The target is a putative gamma-glutamylcyclotransferase from Periconia.

Target sequence: MGAQPHTAFFYGTLMSPTVLALALQAPKSKDLNPTPAVLPAYTRRRVQNAAYPAIIPSTSSHSVQGMLISGLSDADIKALDRFEGDEYQRVEVKVRVVSSLSSASSQSAEGEGEEVEAETYIWIAGEDHLEDEEWDFERFVKEEMGGFLAGEGL

Starting minibinder sequence: MNIVELILALLRQLAAGEVDEELREALQEAYESGELTLKDVREAFRSYREDGGVSPEEFNRAAAAFLELLEEILEASQ

Computed backbone of the complex, before any changes:
């Protein structure tokens, strides 16, 4: 009986396979099969002067689209904690598995998919450091990931 | 050549629009062996950005191209 693997919900920069591989320092992870999922009752915002997002609790009318990754070891979680730093807190949440993260998945009333317990990183560094602007993953990958990796906004 | 120097060489080549296959293979080998770390990438990107002859636009293009190259390597490793 080994340690129980962790399941995490990623909604930001770690949705990039490249960023995730670098953060884990385990580029040949055997079981990193991302599964689309939705986290209800949270909202995702851009962090002020940064290329990365944050989530905070919100009403049931809001939800956050992201990816589940299972099979994470304790060492993986320690690496992710180090990557996220002290602006975030790792917490337990329940997410709903979905078939895709299409545009229709912005509503909290997404389908009857499986509910999964996971860990995620919520913002604890103050809401006054968050923008009202939605964070766009495609924009991050195309325009901001280089600066992010160089250490901007960390 | 250490990993930081390898990444810097690749960033400079990508800015010029071409990549030596030898350097690409070296990057792939570093990734597959677990030698490619976020710390190394961060140090190389920071060093490249701080080069006085690199504009923000040039940096962003080279960084994006490097990340596309790394993504191709990730796909090939599966």
């Amino acid at each position: 009986m080994g340690a129980q693997p962790h399941t995490a919900f990623f909604y930001g920069t770690l949705m990039s396979p490249t960023v995730l591989a670098l953060a884990l320092q385990a580029p040949k992870s055997k079981d990193l099969n991302p599964t689309p999922a939705v986290l209800p009752a949270y909202t995702r915002r851009r962090v002020q002067n940064a290329a990365y997002p944050a989530i905070i609790p919100s009403t049931s009318s809001h939800s956050v689209q992201g990816m589940l990754i299972s099979g994470l070891s304790d060492a993986d979680i320690k690496a992710l904690d180090r990557f996220e730093g002290d602006e975030y807190q790792r917490v337990e949440v329940k997410v709903r598995v979905v078939s895709s993260l299409s545009s229709a998945s912005s509503q909290s009333a997404e389908g009857e998919g499986e509910e999964v317990e996971a860990e995620t990183y919520i913002w604890i560094a103050g809401e006054d450091h968050l923008e009202d602007e939605e964070w766009d993953f495609e924009r991050f990958v195309k325009e901001e990931m280089g600066g992010f990796l160089a250490g901007e906004g960390l | 050549m250490n990993i930081v120097e390898l990444i810097l060489a690749l960033l400079r080549q990508l800015a010029a629009g071409e990549v030596d296959e030898e350097l690409r293979e070296a990057l792939q080998e570093a990734y597959e062996s677990g030698e490619l770390t976020l710390k190394d990438v961060r140090e190389a990107f920071r060093s490249y950005r701080e080069d006085g002859g690199v504009s923000p636009e040039e940096f962003n293009r080279a960084a994006a191209a490097f990340l596309e190259l790394l993504e191709e390597i990730l796909e090939a490793s599966q």

All structures and outcomes described here were computed from models of the binding interface, not measured.

## Variant 1: Phe45→Leu

Phe45→Leu, in the binder's third helix, left predicted binding about unchanged. The phenylalanine had lain against target Gly146, Leu149 and Ala150. Leucine kept the latter two but fell short of Gly146, and binder Val41 and Leu70 lost contact with target Leu149 and Leu22, respectively. The starting sequence tolerated these losses and remained the working design.

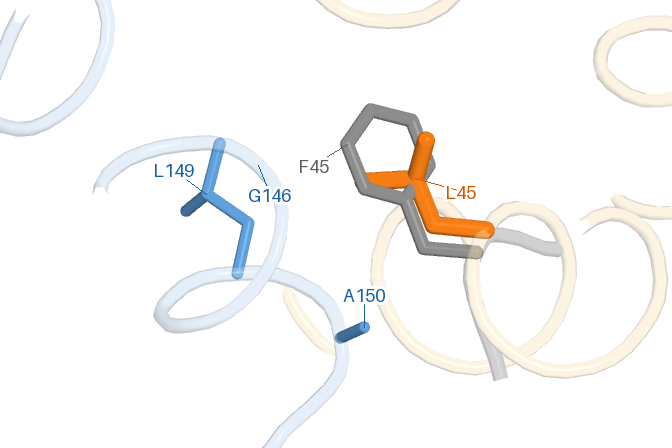
Phe45→Leu beside target Gly146, Leu149 and Ala150, with the old side chain in gray, the new one in orange and target residues in blue. Dashes in these pictures mark polar contacts in a single prediction; a bond that most other predictions lack is treated as absent in the text.

## Variant 2: Tyr31→Trp

With Tyr31→Trp in the second helix, computed binding went up. Tyrosine had rested on target Pro27, whereas tryptophan also reached Ala21 and Leu22. The larger ring system probably covered this nonpolar patch more fully, outweighing the contacts that binder Leu36 and Val41 lost with target Leu22. This variant became the working design.

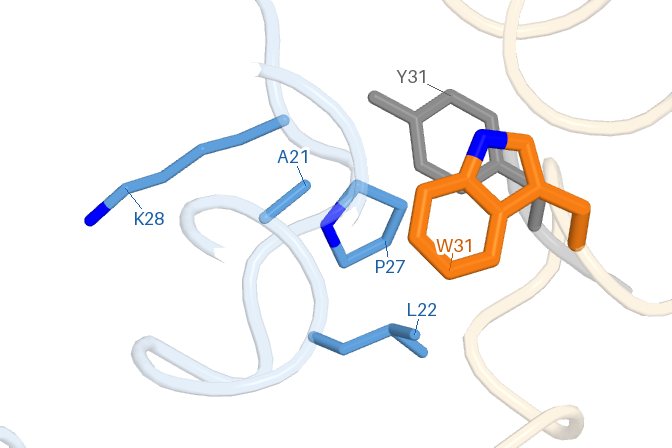
Tyr31→Trp with target Ala21, Leu22, Pro27 and Lys28.

## Variant 3: Leu67→Ser

Leu67→Ser, in the fourth helix, brought a predicted gain. Leucine had made hydrophobic contact with target Met145 and Leu149. Serine instead sat against target Thr18 and formed hydrogen bonds to it, one involving backbone. Binder Val41 regained target Leu22 as Trp31 lost it, and binder Glu71 replaced Leu74 against target Pro17.

A small hydroxyl side chain can approach closely and satisfy a polar partner, which apparently mattered more here than leucine's bulk. Ser67 was carried forward.

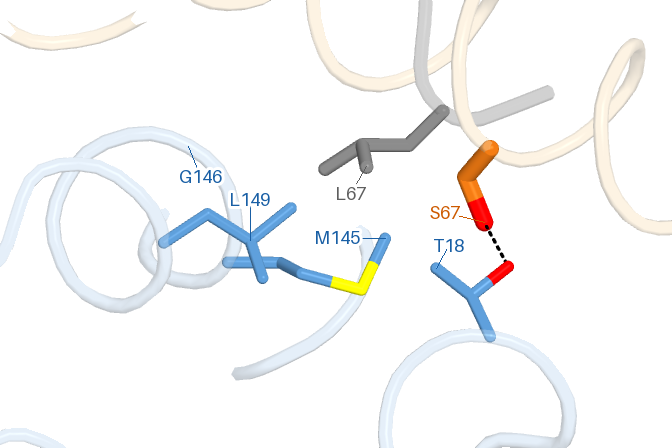
Leu67→Ser with target Thr18, Met145, Gly146 and Leu149.

## Variant 4: Phe45→Leu

Phe45→Leu, now made alongside binder Trp31 and Ser67, sharply reduced predicted binding. As before, leucine retained target Leu149 and Ala150 but lost Gly146, so the contacts alone do not explain the different outcome. Perhaps the binder relied more on the ring once Leu67 no longer covered that same target helix. Phe45 stayed.

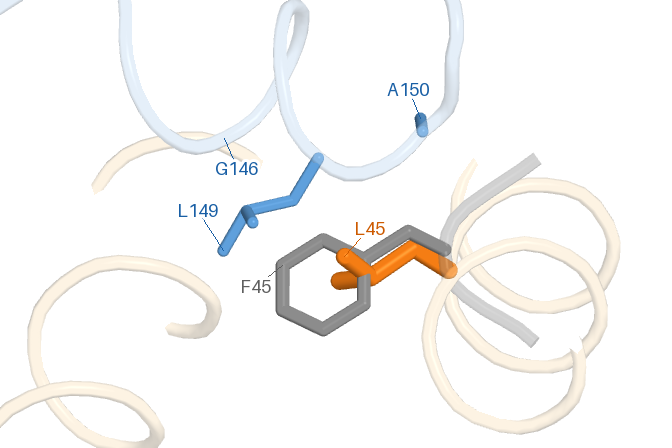
Phe45→Leu with target Gly146, Leu149 and Ala150.

## Variant 5: Glu71→Ala

Glu71→Ala, in the fourth helix, made little difference to computed binding. Glutamate had leaned on target Pro17 and hydrogen-bonded to Thr18, while alanine only grazed them. Binder Ser67 gained contact with target Met145. The lost hydrogen bond was apparently dispensable, possibly because Ser67 already engaged the threonine. The working design kept Glu71.

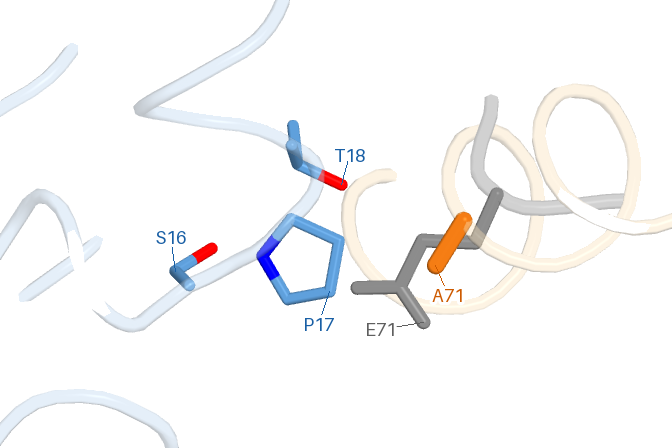
Glu71→Ala with target Ser16, Pro17 and Thr18.

## Variant 6: Glu32→Gln

After Glu32→Gln in the second helix, predicted binding was essentially the same. Glutamate had only brushed target Pro27, and the neutral glutamine settled against Lys28. Neither the charge nor the added contact seemed to count for much at this edge of the interface, and the substitution was not kept.

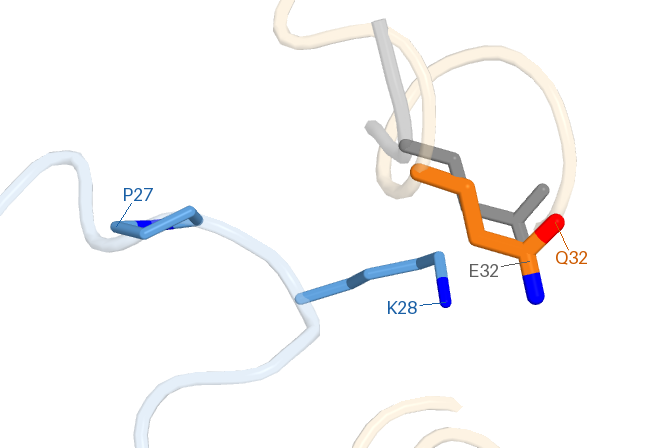
Glu32→Gln with target Pro27 and Lys28.

## Variant 7: Asn60→Gly

Asn60→Gly, in the fourth helix, was predicted to destabilize the complex greatly. Asparagine had made only light contact with target Lys142 and Glu143. Glycine made no lasting contact, and the neighboring binder Phe59 lost target Gly147. Such small changes hardly account for the result. Glycine's flexibility tends to weaken helices, so it may have loosened the segment that positions Phe59. Asn60 was retained.

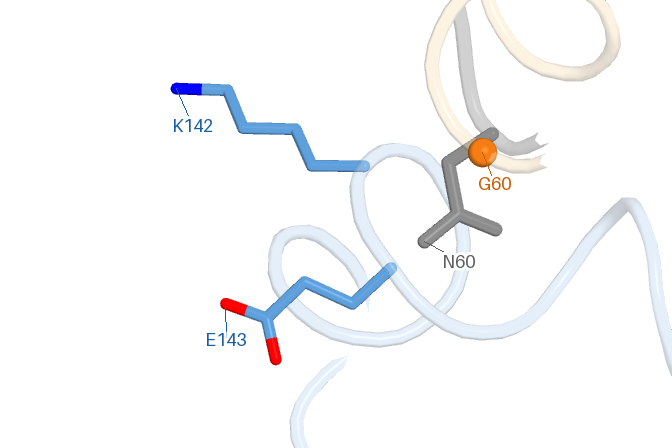
Asn60→Gly with target Lys142 and Glu143.

## Variant 8: Leu74→Ala

Leu74→Ala, late in the fourth helix, ranked about level with the working design. Leucine had touched target Ala21, whereas alanine just skimmed Thr18, and the binder shifted on the target. Binder Trp31 gained target Thr18 and Leu22, and binder Leu38 gained Leu149. Meanwhile, binder Val41 lost target Leu22, and binder Phe45 lost Gly146 and Leu149. The new arrangement seemed to trade one set of contacts for a comparable one, and Leu74 stayed.

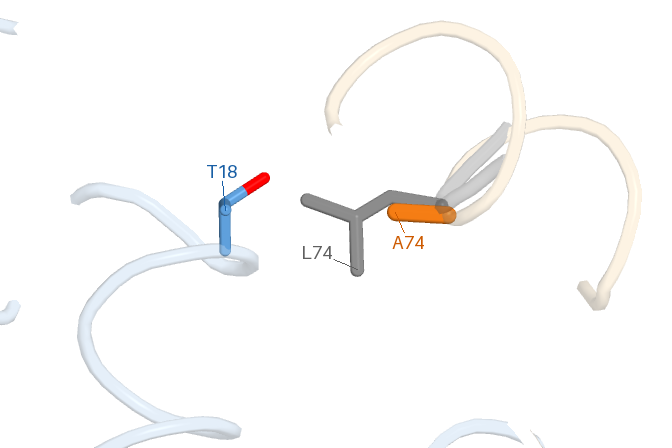
Leu74→Ala near target Thr18, with the old binder laid onto the new pose.

## Variant 9: Leu36→Val

Leu36→Val, in the loop between the second and third helices, improved predicted binding. Leucine had lightly touched target Gln25, and valine came just within reach of Leu22. Binder Trp31 recovered its contact with target Leu22, while binder Leu70 lost its own. The shorter side chain may have helped the loop and the tryptophan settle, though the contacts offer no firm explanation. Val36 entered the working design.

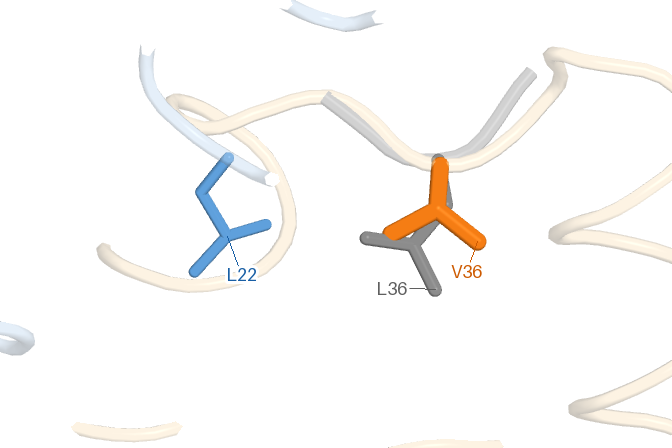
Leu36→Val with target Leu22.

## Variant 10: Arg49→Lys

Computed binding held steady with Arg49→Lys in the third helix. Arginine had formed a salt bridge with target Glu152, and lysine preserved it while also lying against that residue. Either positive side chain appeared able to serve this acidic partner. Arg49 remained.

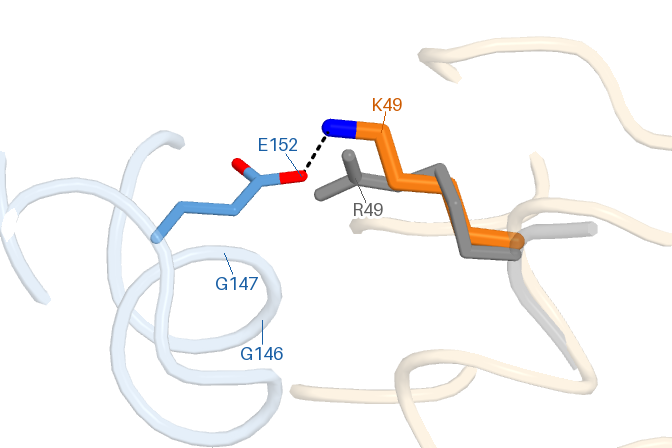
Arg49→Lys with target Gly146, Gly147 and Glu152.

## Variant 11: Leu38→Glu

Leu38→Glu, early in the third helix, produced no clear predicted gain or loss. Leucine had nestled against target Leu22 and Phe83, whereas glutamate made only glancing contact with these and Gln25. Binder Arg42 picked up target Gly151, and binder Ser67 picked up Met145. A charge usually suits a hydrophobic patch poorly, but this one may have stayed exposed to solvent while the new contacts compensated. The substitution was set aside.

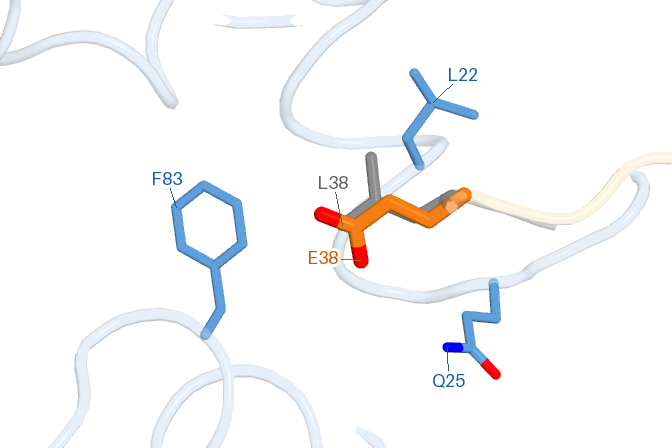
Leu38→Glu with target Leu22, Gln25 and Phe83.

## Variant 12: Arg42→Leu

Arg42→Leu, in the third helix, caused a large predicted loss. Arginine had lain against target Ala150, at the end of a helix. With leucine, the binder could not be placed reliably, so its contacts could not be compared. A long side chain with a charged tip may suit this helix end better than a branched hydrocarbon, but that remains conjecture. Arg42 was kept.

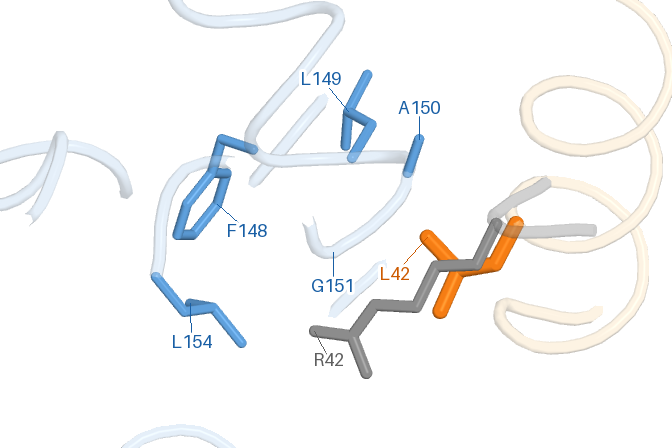
Arg42→Leu with target Phe148, Leu149, Ala150, Gly151 and Leu154.

## Variant 13: Leu70→Phe

Leu70→Phe, in the fourth helix, was predicted to stabilize the complex. Leucine had reached only target Thr18, while phenylalanine spanned Thr18 and Leu22, which lie one helical turn apart. The ring probably filled the space between them better, restoring the contact lost when binder Val36 was introduced. Phe70 joined the working design.

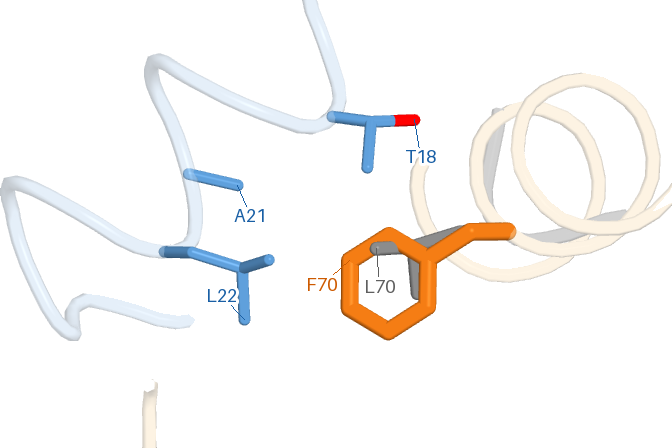
Leu70→Phe with target Thr18, Ala21 and Leu22.

## Variant 14: Phe45→His

With Phe45→His, computed binding went down steeply. Like leucine, histidine held target Leu149 and Ala150 but missed Gly146, and binder Phe59 also lost target Gly147. Glycine leaves a helix surface open to a broad, flat side chain. The smaller, more polar imidazole probably covered it less well, a shortfall that seemed to matter in the designs carrying Trp31 and Ser67. Phe45 again stayed.

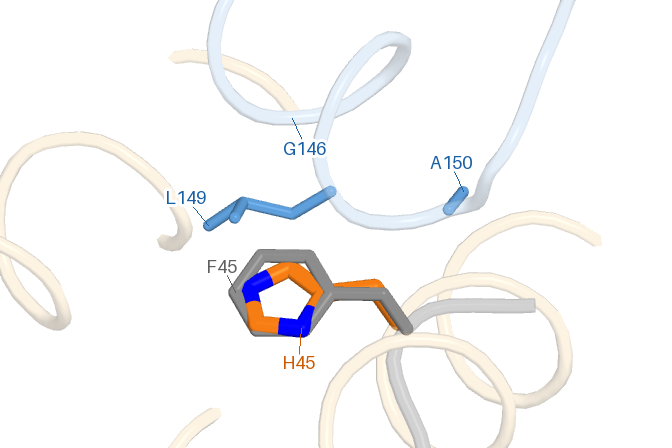
Phe45→His with target Gly146, Leu149 and Ala150.

## Variant 15: Thr37→Ser

Thr37→Ser, in the loop before the third helix, left predicted binding where it was. Both residues made only marginal contact with target Gln25. Serine preserved the hydroxyl, and the missing methyl group apparently contributed little. The working design retained Thr37.

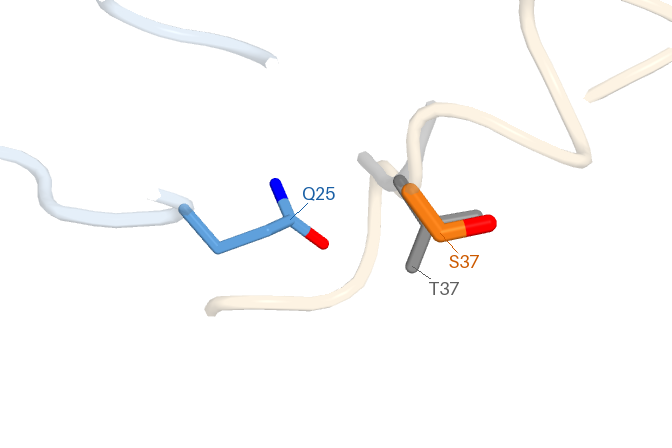
Thr37→Ser with target Gln25.

## Variant 16: Arg49→Lys

Arg49→Lys, this time with binder Phe70 present, had no appreciable effect on computed binding. Both side chains lay along target Glu152 and formed a salt bridge with it, again suggesting that the two were interchangeable here. Arginine was left in place.

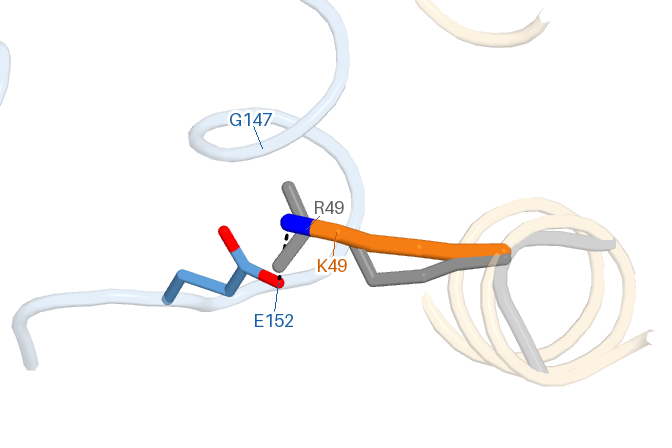
Arg49→Lys with target Gly147 and Glu152.

## Variant 17: Ile3→Val

Ile3→Val, in the first helix, ranked neither clearly higher nor lower. Neither residue made sustained contact with the target. Binder Phe59 lost target Gly147 without a predicted penalty, suggesting that this contact alone did not explain the losses with Gly60 or His45. Ile3 was retained.

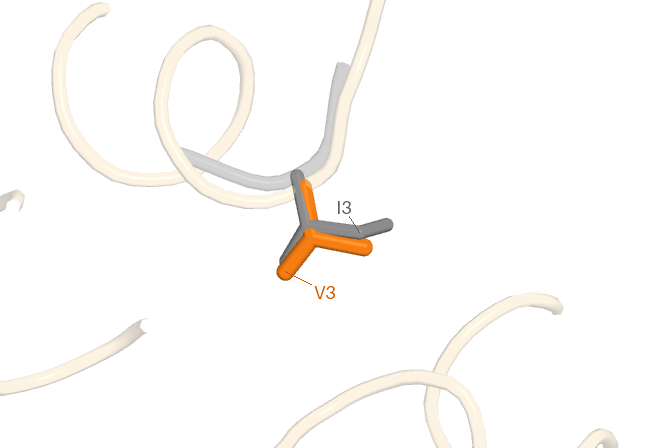
Ile3→Val, with no target residue close enough to be drawn.

## The final design

The best design carried Tyr31→Trp + Leu36→Val + Leu67→Ser + Leu70→Phe. It showed a large predicted gain over the starting binder, and its interface was modelled with confidence.

Final sequence: MNIVELILALLRQLAAGEVDEELREALQEAWESGEVTLKDVREAFRSYREDGGVSPEEFNRAAAAFSELFEEILEASQ

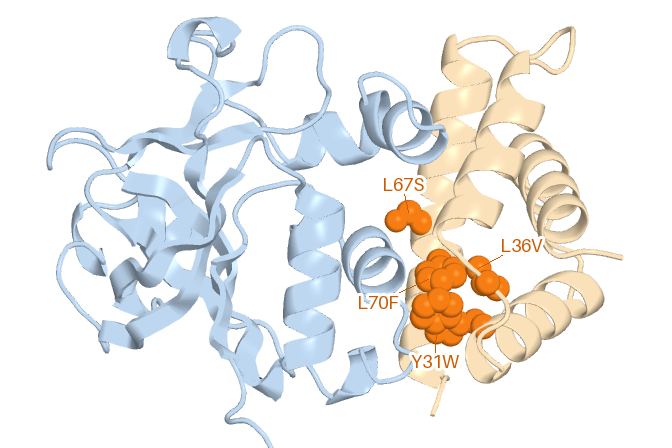
The final complex, with the target in pale blue, the binder in pale orange and the side chains that differ from the start as orange spheres.

## What the target wants

Around target Thr18, Ala21, Leu22 and Pro27, the predictions favored large aromatic side chains beside a small hydrogen-bonding one. In the final model, binder Trp31 covered Ala21 and Pro27, Phe70 bridged Thr18 and Leu22, and Ser67 hydrogen-bonded to Thr18. The compact valine was preferred to leucine at binder position 36, where it ended up with a backbone hydrogen bond to target Gln25.

Along the target stretch from Glu143 to Glu152, the predictions favored keeping binder Phe45 over Gly146, Leu149 and Ala150, and binder Arg42 against Ala150 and Gly151. They also favored binder Asn60, which finally hydrogen-bonded to the backbone of target Glu143. Either arginine or lysine at binder position 49 paired with target Glu152. Binder Val41, Arg46 and Phe59 also contacted this region but were never varied.

The substitutions tried at binder positions 3, 32, 37, 38, 71 and 74 had little predicted effect. The predictions argued against leucine at 42, glycine at 60, and histidine or leucine at 45, even though the starting binder had tolerated Leu45.